Client: The target is a HEAT repeat protein from Saccharothrix: MLADIRTGDPQVANQALLELTYDDPDGDWVEPILLEHLAPKYDVRLRLLATTCLGHLARIHGKITRGTVVPTLRTLLSDPVVGGTAQDALDDIDQFAPAEPRARP

The starting nanobody, numbered sequentially, is: QVQLQESGGGLVQPGGSLRLSCIASGRISSIIAIGWFRQVPGKERTFVSGIITGSDTTYYVNSVKGRFTISRDRAKNTVYLQMNSLKPEDTAVYYCAAISYDPPERYWGQGTQVTVSS

Computed backbone of the complex, before any changes:
Amino acid sequence: MLADIRTGDPQVANQALLELTYDDPDGDWVEPILLEHLAPKYDVRLRLLATTCLGHLARIHGKITRGTVVPTLRTLLSDPVVGGTAQDALDDIDQFAPAEPRARP
Amino acid sequence: QVQLQESGGGLVQPGGSLRLSCIASGRISSIIAIGWFRQVPGKERTFVSGIITGSDTTYYVNSVKGRFTISRDRAKNTVYLQMNSLKPEDTAVYYCAAISYDPPERYWGQGTQVTVSS
């Protein structure tokens, strides 16, 4: 873990932050932290990490606060840096934390 | 390399107050959130309150809302937990915790005992 973090591999860094979410199984702490760090004022690496981790959070918990998380991610879809990552997170949320019976095409 | 040092715990009667402090030192520039967890012997640590360092947005577990207030002094790198209207159920070891994004790690202090009993 520590050696992997120091290599700076983005996937390893995402897994380490994801492991931090296990200490907050209801998402009362980590979800708000991730949402805050989507904002453009934060470092790009942090924004990408937070965006990715919202998708992972949905995968781990099977739930997420869709009423706040989904609209926030949608505002990022046109962002040239994080937009692709935001789409990936939305796809994860739809797959692992759907709000209602699925109506997939 | 982040060190967290808690202080301010003690014995207090129900209805009383305590103020916990957590001093952060070392490589603190990547810390994005600092907060408090508590642990009763034989149980898992549970979230109490937290503050996001970039916005000062605060969060509380429902059982402490209205009684506990988290705040910080940016100049001293210190986070406080003001605990009012204390109940026996608040008895625990309180841990300061910090979340860093680079490297993405979580840091813990050594804990401070809070005991609420008559």
């Amino acid at each position: 873990m520590l050696a992997d973090i120091r290599t700076g591999d983005p996937q390893v860094a995402n897994q380490a932050l994801l492991e931090l979410t296990y200490d907050d199984p209801d998402g009362d702490w980590v979800e708000p932290i991730l949402l805050e760090h989507l904002a453009p004022k934060y470092d790009v690496r942090l924004r990408l990490l937070a965006t990715t981790c919202l998708g992972h959070l949905a995968r781990i918990h099977g739930k997420i606060t869709r009423g706040t998380v989904v609209p926030t991610l949608r505002t990022l879809l046109s962002d040239p840096v994080v937009g692709g990552t935001a789409q990936d997170a939305l796809d994860d949320i739809d797959q692992f934390a759907p709000a209602e019976p699925r109506a997939r095409p | 390399q982040v060190q967290l040092q808690e202080s301010g715990g003690g014995l207090v009667q129900p209805g009383g107050s305590l103020r916990l402090s957590c001093i952060a030192s070392g490589r603190i520039s990547s810390i994005i959130a600092i907060g408090w967890f508590r642990q009763v012997p034989g149980k898992e640590r549970t979230f109490v309150s937290g503050i996001i360092t970039g916005s000062d947005t605060t969060y509380y577990v429902n059982s402490v809302k209205g009684r506990f207030t988290i705040s910080r002094d940016r100049a001293k790198n210190t986070v406080y937990l003001q605990m009012n209207s204390l109940k026996p159920e608040d008895t625990a070891v309180y841990y300061c915790a910090a979340i860093s994004y680079d490297p993405p790690e979580r840091y813990w202090g050594q804990g401070t005992q809070v005991t609420v009993s008559s």

Consultant: Every structure and outcome here is a model's prediction, unverified by measurement.

Client: What would you expect I32Y and Y59S to do to binding?

Consultant: Probably weaken it greatly; the model cannot place the binder reliably. In the reference, the best design so far, CDR1's I32 meets target I33, H37 and L46, while CDR2's Y59 covers target P32. Tyrosine may crowd the first site, or serine leave the second bare.

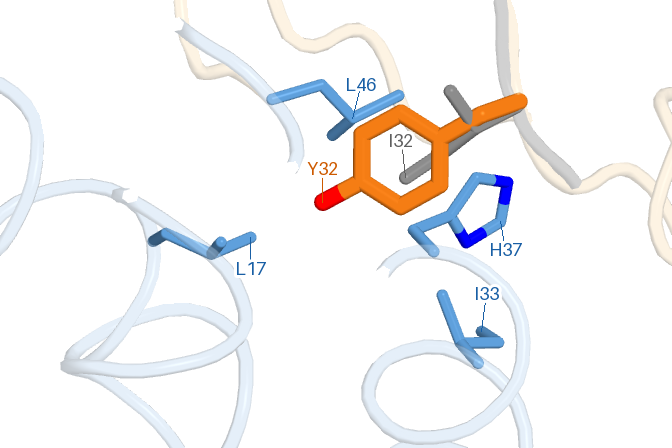
I32Y overlaid on the reference pose near target I33, H37 and L46, with the old side chain gray, the new orange and the target blue. In every panel, a dashed line is a polar contact in that particular model; the text counts only contacts that most of the models share.

Client: With G50V and R106Y, would binding get stronger?

Consultant: No, it is predicted to weaken sharply, with no dependable pose. Binder G50 grazes target W29, where valine may not fit. Tyrosine also removes CDR3's positive charge beside target L20 and D23.

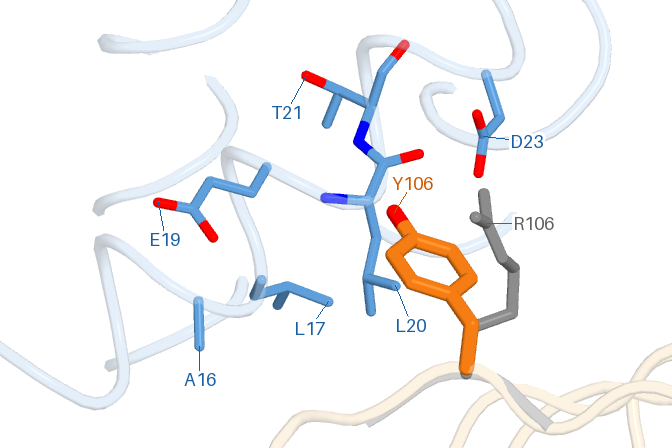
R106Y overlaid on the reference pose near target L20 and D23.

Client: Is binding preserved, improved or reduced following I52Y and Y101H?

Consultant: Greatly reduced in the prediction, with placement uncertain. Binder I52 rests against target I33 and E36, and Y101 against target L46. Extra bulk at 52 or a smaller, more polar ring at 101 could be responsible.

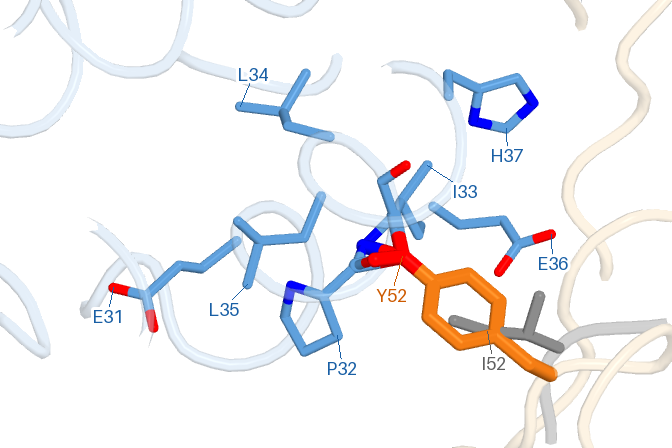
I52Y near target I33 and E36.

Client: What is your best estimate for S55D with R106G?

Consultant: Much weaker binding, by this estimate, and no settled pose. Binder S55 hydrogen-bonds to target E36, which aspartate could repel. Glycine also removes the side chain meeting target L20 and D23.

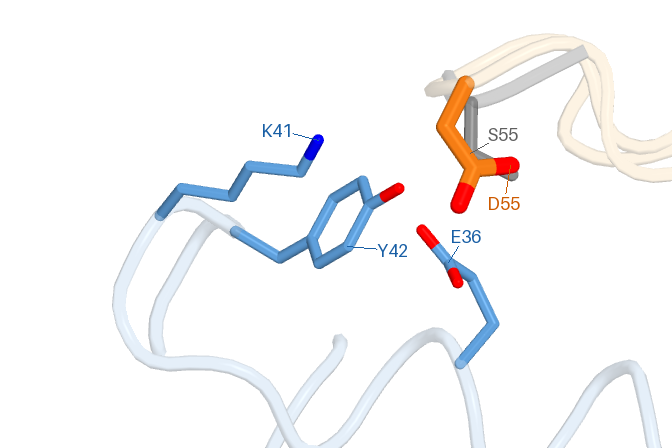
S55D overlaid on the reference pose near target E36, K41 and Y42.

Client: What should G54S and S55D do?

Consultant: Probably weaken binding severely, again without a trustworthy pose. Aspartate is a repeated suspect, but binder G54, skimming target K41 and Y42, may also need glycine's flexibility.

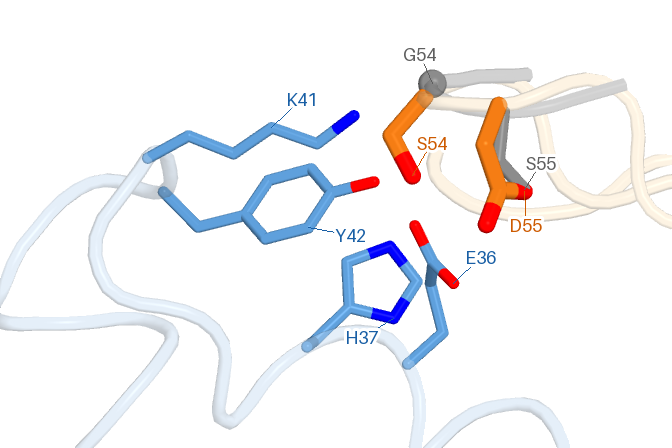
G54S and S55D overlaid on the reference pose near target E36, K41 and Y42.

Client: Would I34A and Y101N strengthen binding?

Consultant: No, expect a large loss and uncertain docking. Binder I34 only brushes target W29, though it may support the nanobody's fold. Asparagine replaces the ring against target L46 with a small polar group.

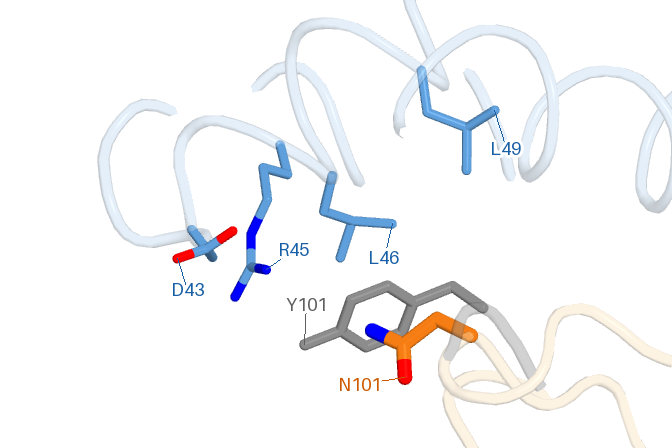
Y101N near target R45, L46 and L49.

Client: How does binding fare following I52K and T57Y?

Consultant: It is predicted to fall steeply, with no reliable arrangement. Lysine might pair with target E36, but brings charge beside hydrophobic target I33. Binder T57 has little contact with that glutamate, and tyrosine adds considerable bulk.

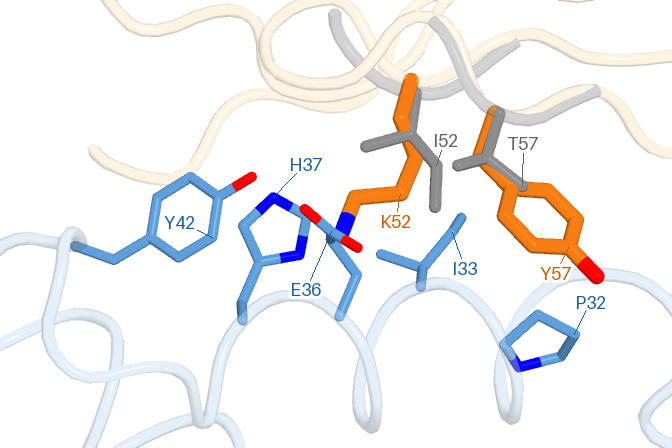
I52K and T57Y overlaid on the reference pose near target I33, E36 and Y42.

Client: Would you estimate that Y59L and I99L strengthen, weaken or preserve binding?

Consultant: Strengthen it, by this estimate, making this design the reference. Binder L59 keeps target P32, while position 99 shifts from target W29 to L20 and I33, plausibly filling that hydrophobic patch better. Binder F47 gains target D28, though S55 loses its hydrogen bond. Neither edit can take sole credit.

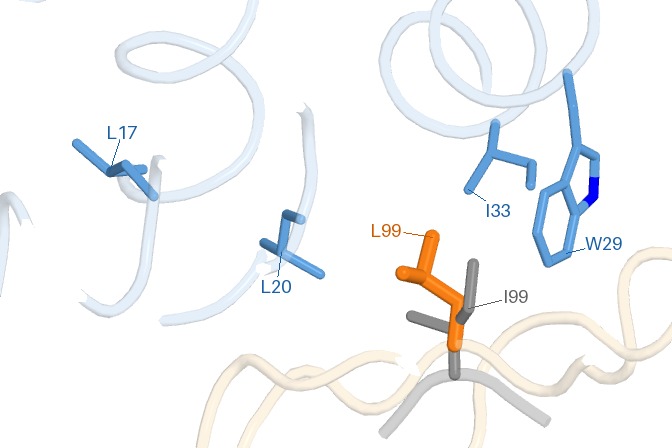
I99L among target L20, W29 and I33.

Client: What do you expect from G35Q and L59V?

Consultant: Probably far weaker binding, with no convincing pose. Glutamine may crowd the spot where binder G35 grazes target W29, and valine may reach target P32 less well.

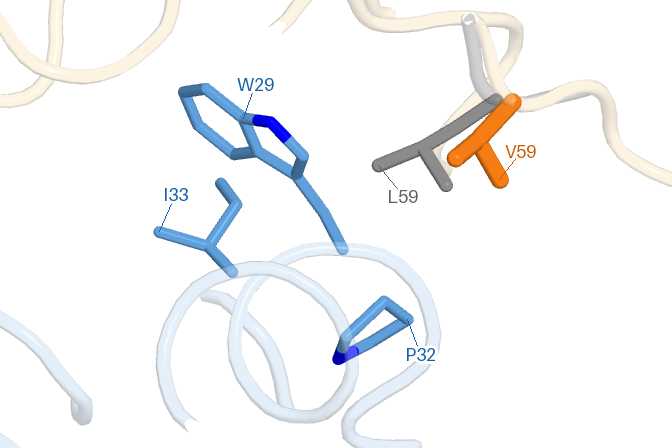
L59V overlaid on the reference pose near target P32.

Client: If the binder carried E105R and R106L, would it bind more strongly?

Consultant: No, predicted binding stays about the same, so the reference stands. Binder position 105 trades a glancing contact with target E19 for one with A16, and L106 settles against target L20. Arginine at 106 therefore seems dispensable, at least alongside R105.

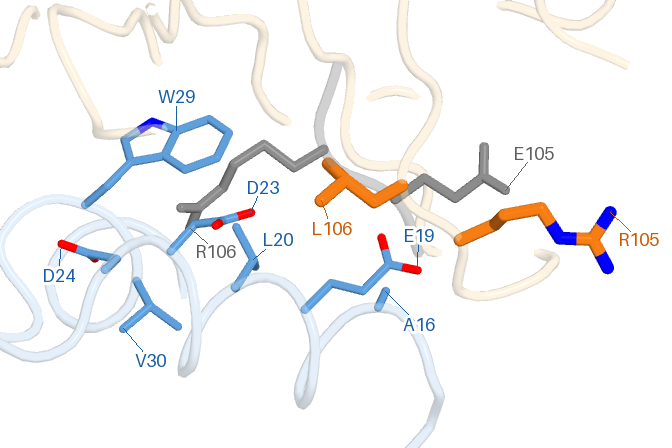
E105R and R106L near target A16, E19, L20 and D23.

Client: Is binding preserved following L59Y and L99Y?

Consultant: It is heavily reduced in the model, with no clear placement. The starting binder accommodated Y59, so suspicion falls on Y99, which brings a polar-tipped ring to target L20 and I33.

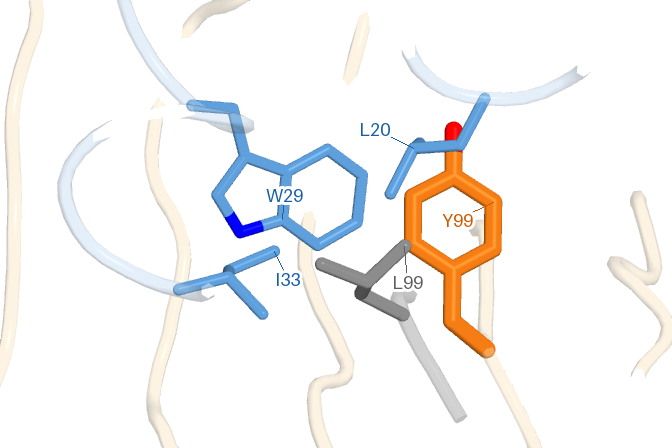
L99Y near target L20, W29 and I33.

Client: Your estimate for L99F and Y101F?

Consultant: Binding is roughly preserved, by this estimate, and the reference stays. Binder F99 keeps target L20 and exchanges I33 for A16. Binder F101 meets target L46 and L49, and I52 gains target P32. A ring can evidently fit at 99, so tyrosine's hydroxyl may be the difficulty there.

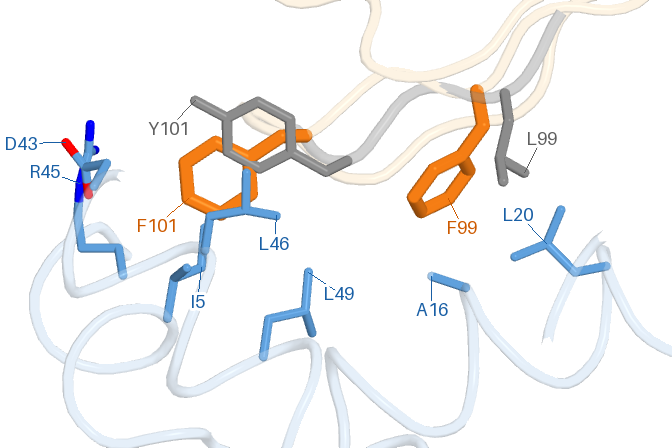
L99F and Y101F near target A16, L20, L46 and L49.

Client: What would A33P and S55D do?

Consultant: Probably weaken binding greatly, and the binder sits differently. Its P33 meets target W29 and I33 as alanine does, but position 55 leaves target E36 and Y42 for a salt bridge with R6. Proline's rigidity or aspartate's charge might disfavor the earlier arrangement.

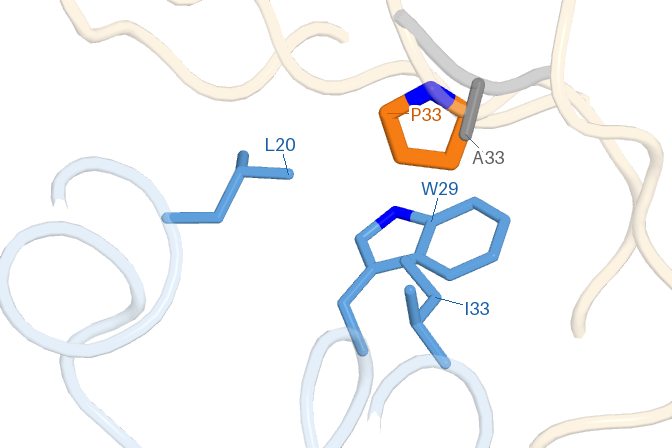
A33P near target W29 and I33, with the old binder overlaid on the new pose.

Client: Would I32V and P104H make binding stronger?

Consultant: No, much weaker in the prediction, with the pose unresolved. Valine offers less surface to target I33, H37 and L46, while histidine replaces proline with a polar ring beside target A16.

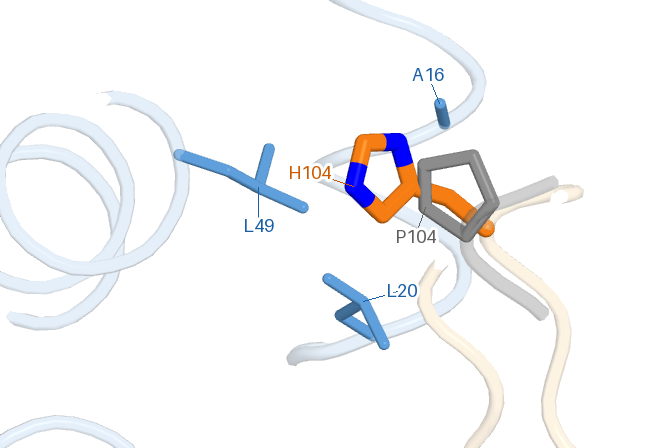
P104H overlaid on the reference pose near target A16, L20 and L49.

Client: Is binding preserved, improved or reduced following L59I and P104L?

Consultant: Improved, as predicted, and this becomes the reference. Binder I59 retains target P32, while L104 keeps target A16 and reaches L49, suggesting fuller hydrophobic coverage. Binder Y101 adds a hydrogen bond to target D43 and contact with R45. Binder V61 gains target D28, though A33 loses target W29. The two edits' contributions cannot be separated.

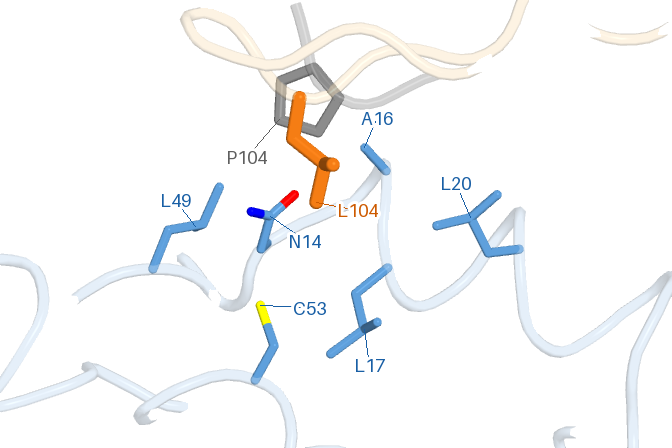
P104L near target A16, L20 and L49.

Client: How would you estimate G54I with S55D?

Consultant: Far weaker binding, by this estimate, without a credible pose. Binder G54's backbone hydrogen-bonds to target K41, a geometry isoleucine might disturb. Aspartate again approaches target E36.

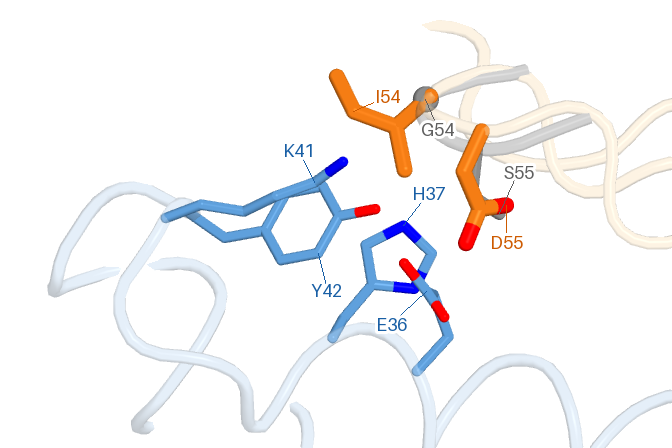
G54I and S55D overlaid on the reference pose near target E36 and K41.

Client: What would you expect of I52L and S55H?

Consultant: Probably much weaker binding. Binder L52 keeps target I33 and E36, H55 hydrogen-bonds to target K41, and A33 regains target W29. However, binder G54 loses its backbone bond, and Y101 loses target R45 and L49. Those losses may matter, but the contacts don't fully explain so large a drop.

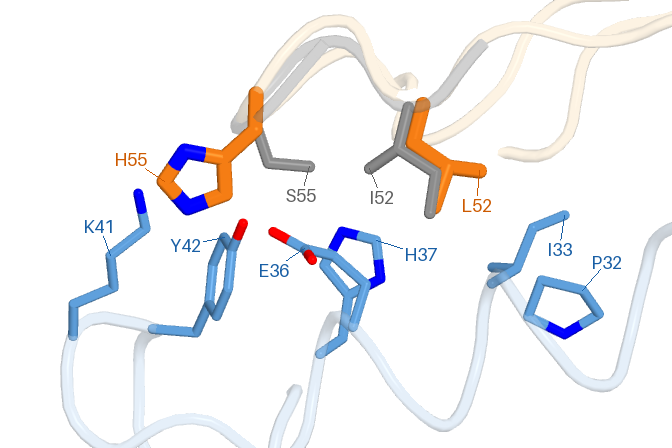
I52L and S55H near target I33, E36 and K41.

Client: Which design is best overall, and what does this target want?

Consultant: The one carrying Y59I, I99L and P104L, predicted to bind far better than the start, with a moderately confident interface: QVQLQESGGGLVQPGGSLRLSCIASGRISSIIAIGWFRQVPGKERTFVSGIITGSDTTIYVNSVKGRFTISRDRAKNTVYLQMNSLKPEDTAVYYCAALSYDPLERYWGQGTQVTVSS

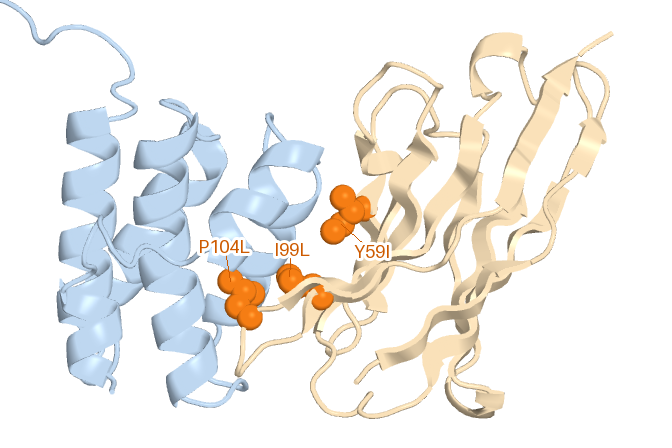
The final complex, with the target pale blue, the binder pale orange and the changed side chains as orange spheres.

The predictions favor hydrophobic coverage of the target's helices. On the binder, that means leucine at 99 for target L20, W29 and I33, leucine at 104 for target A16 and L49, and isoleucine or leucine at 59 for target P32. They favor keeping binder I32 and I52 around target I33, framework F37 and F47 against target W29, and tyrosine, or perhaps phenylalanine, at 101 against target L46.

Polar contacts complete the modelled interface: binder G54's backbone with target K41, Y101 with target D43, D102 with target R45, and the apparently replaceable R106 with target D23.

The predictions argue against aspartate at binder position 55, enlarging its glycines at 35, 50 and 54, shortening 59, and placing tyrosine at 99 or histidine or asparagine at 101. Since every edit comes paired with another, each warning remains an inference.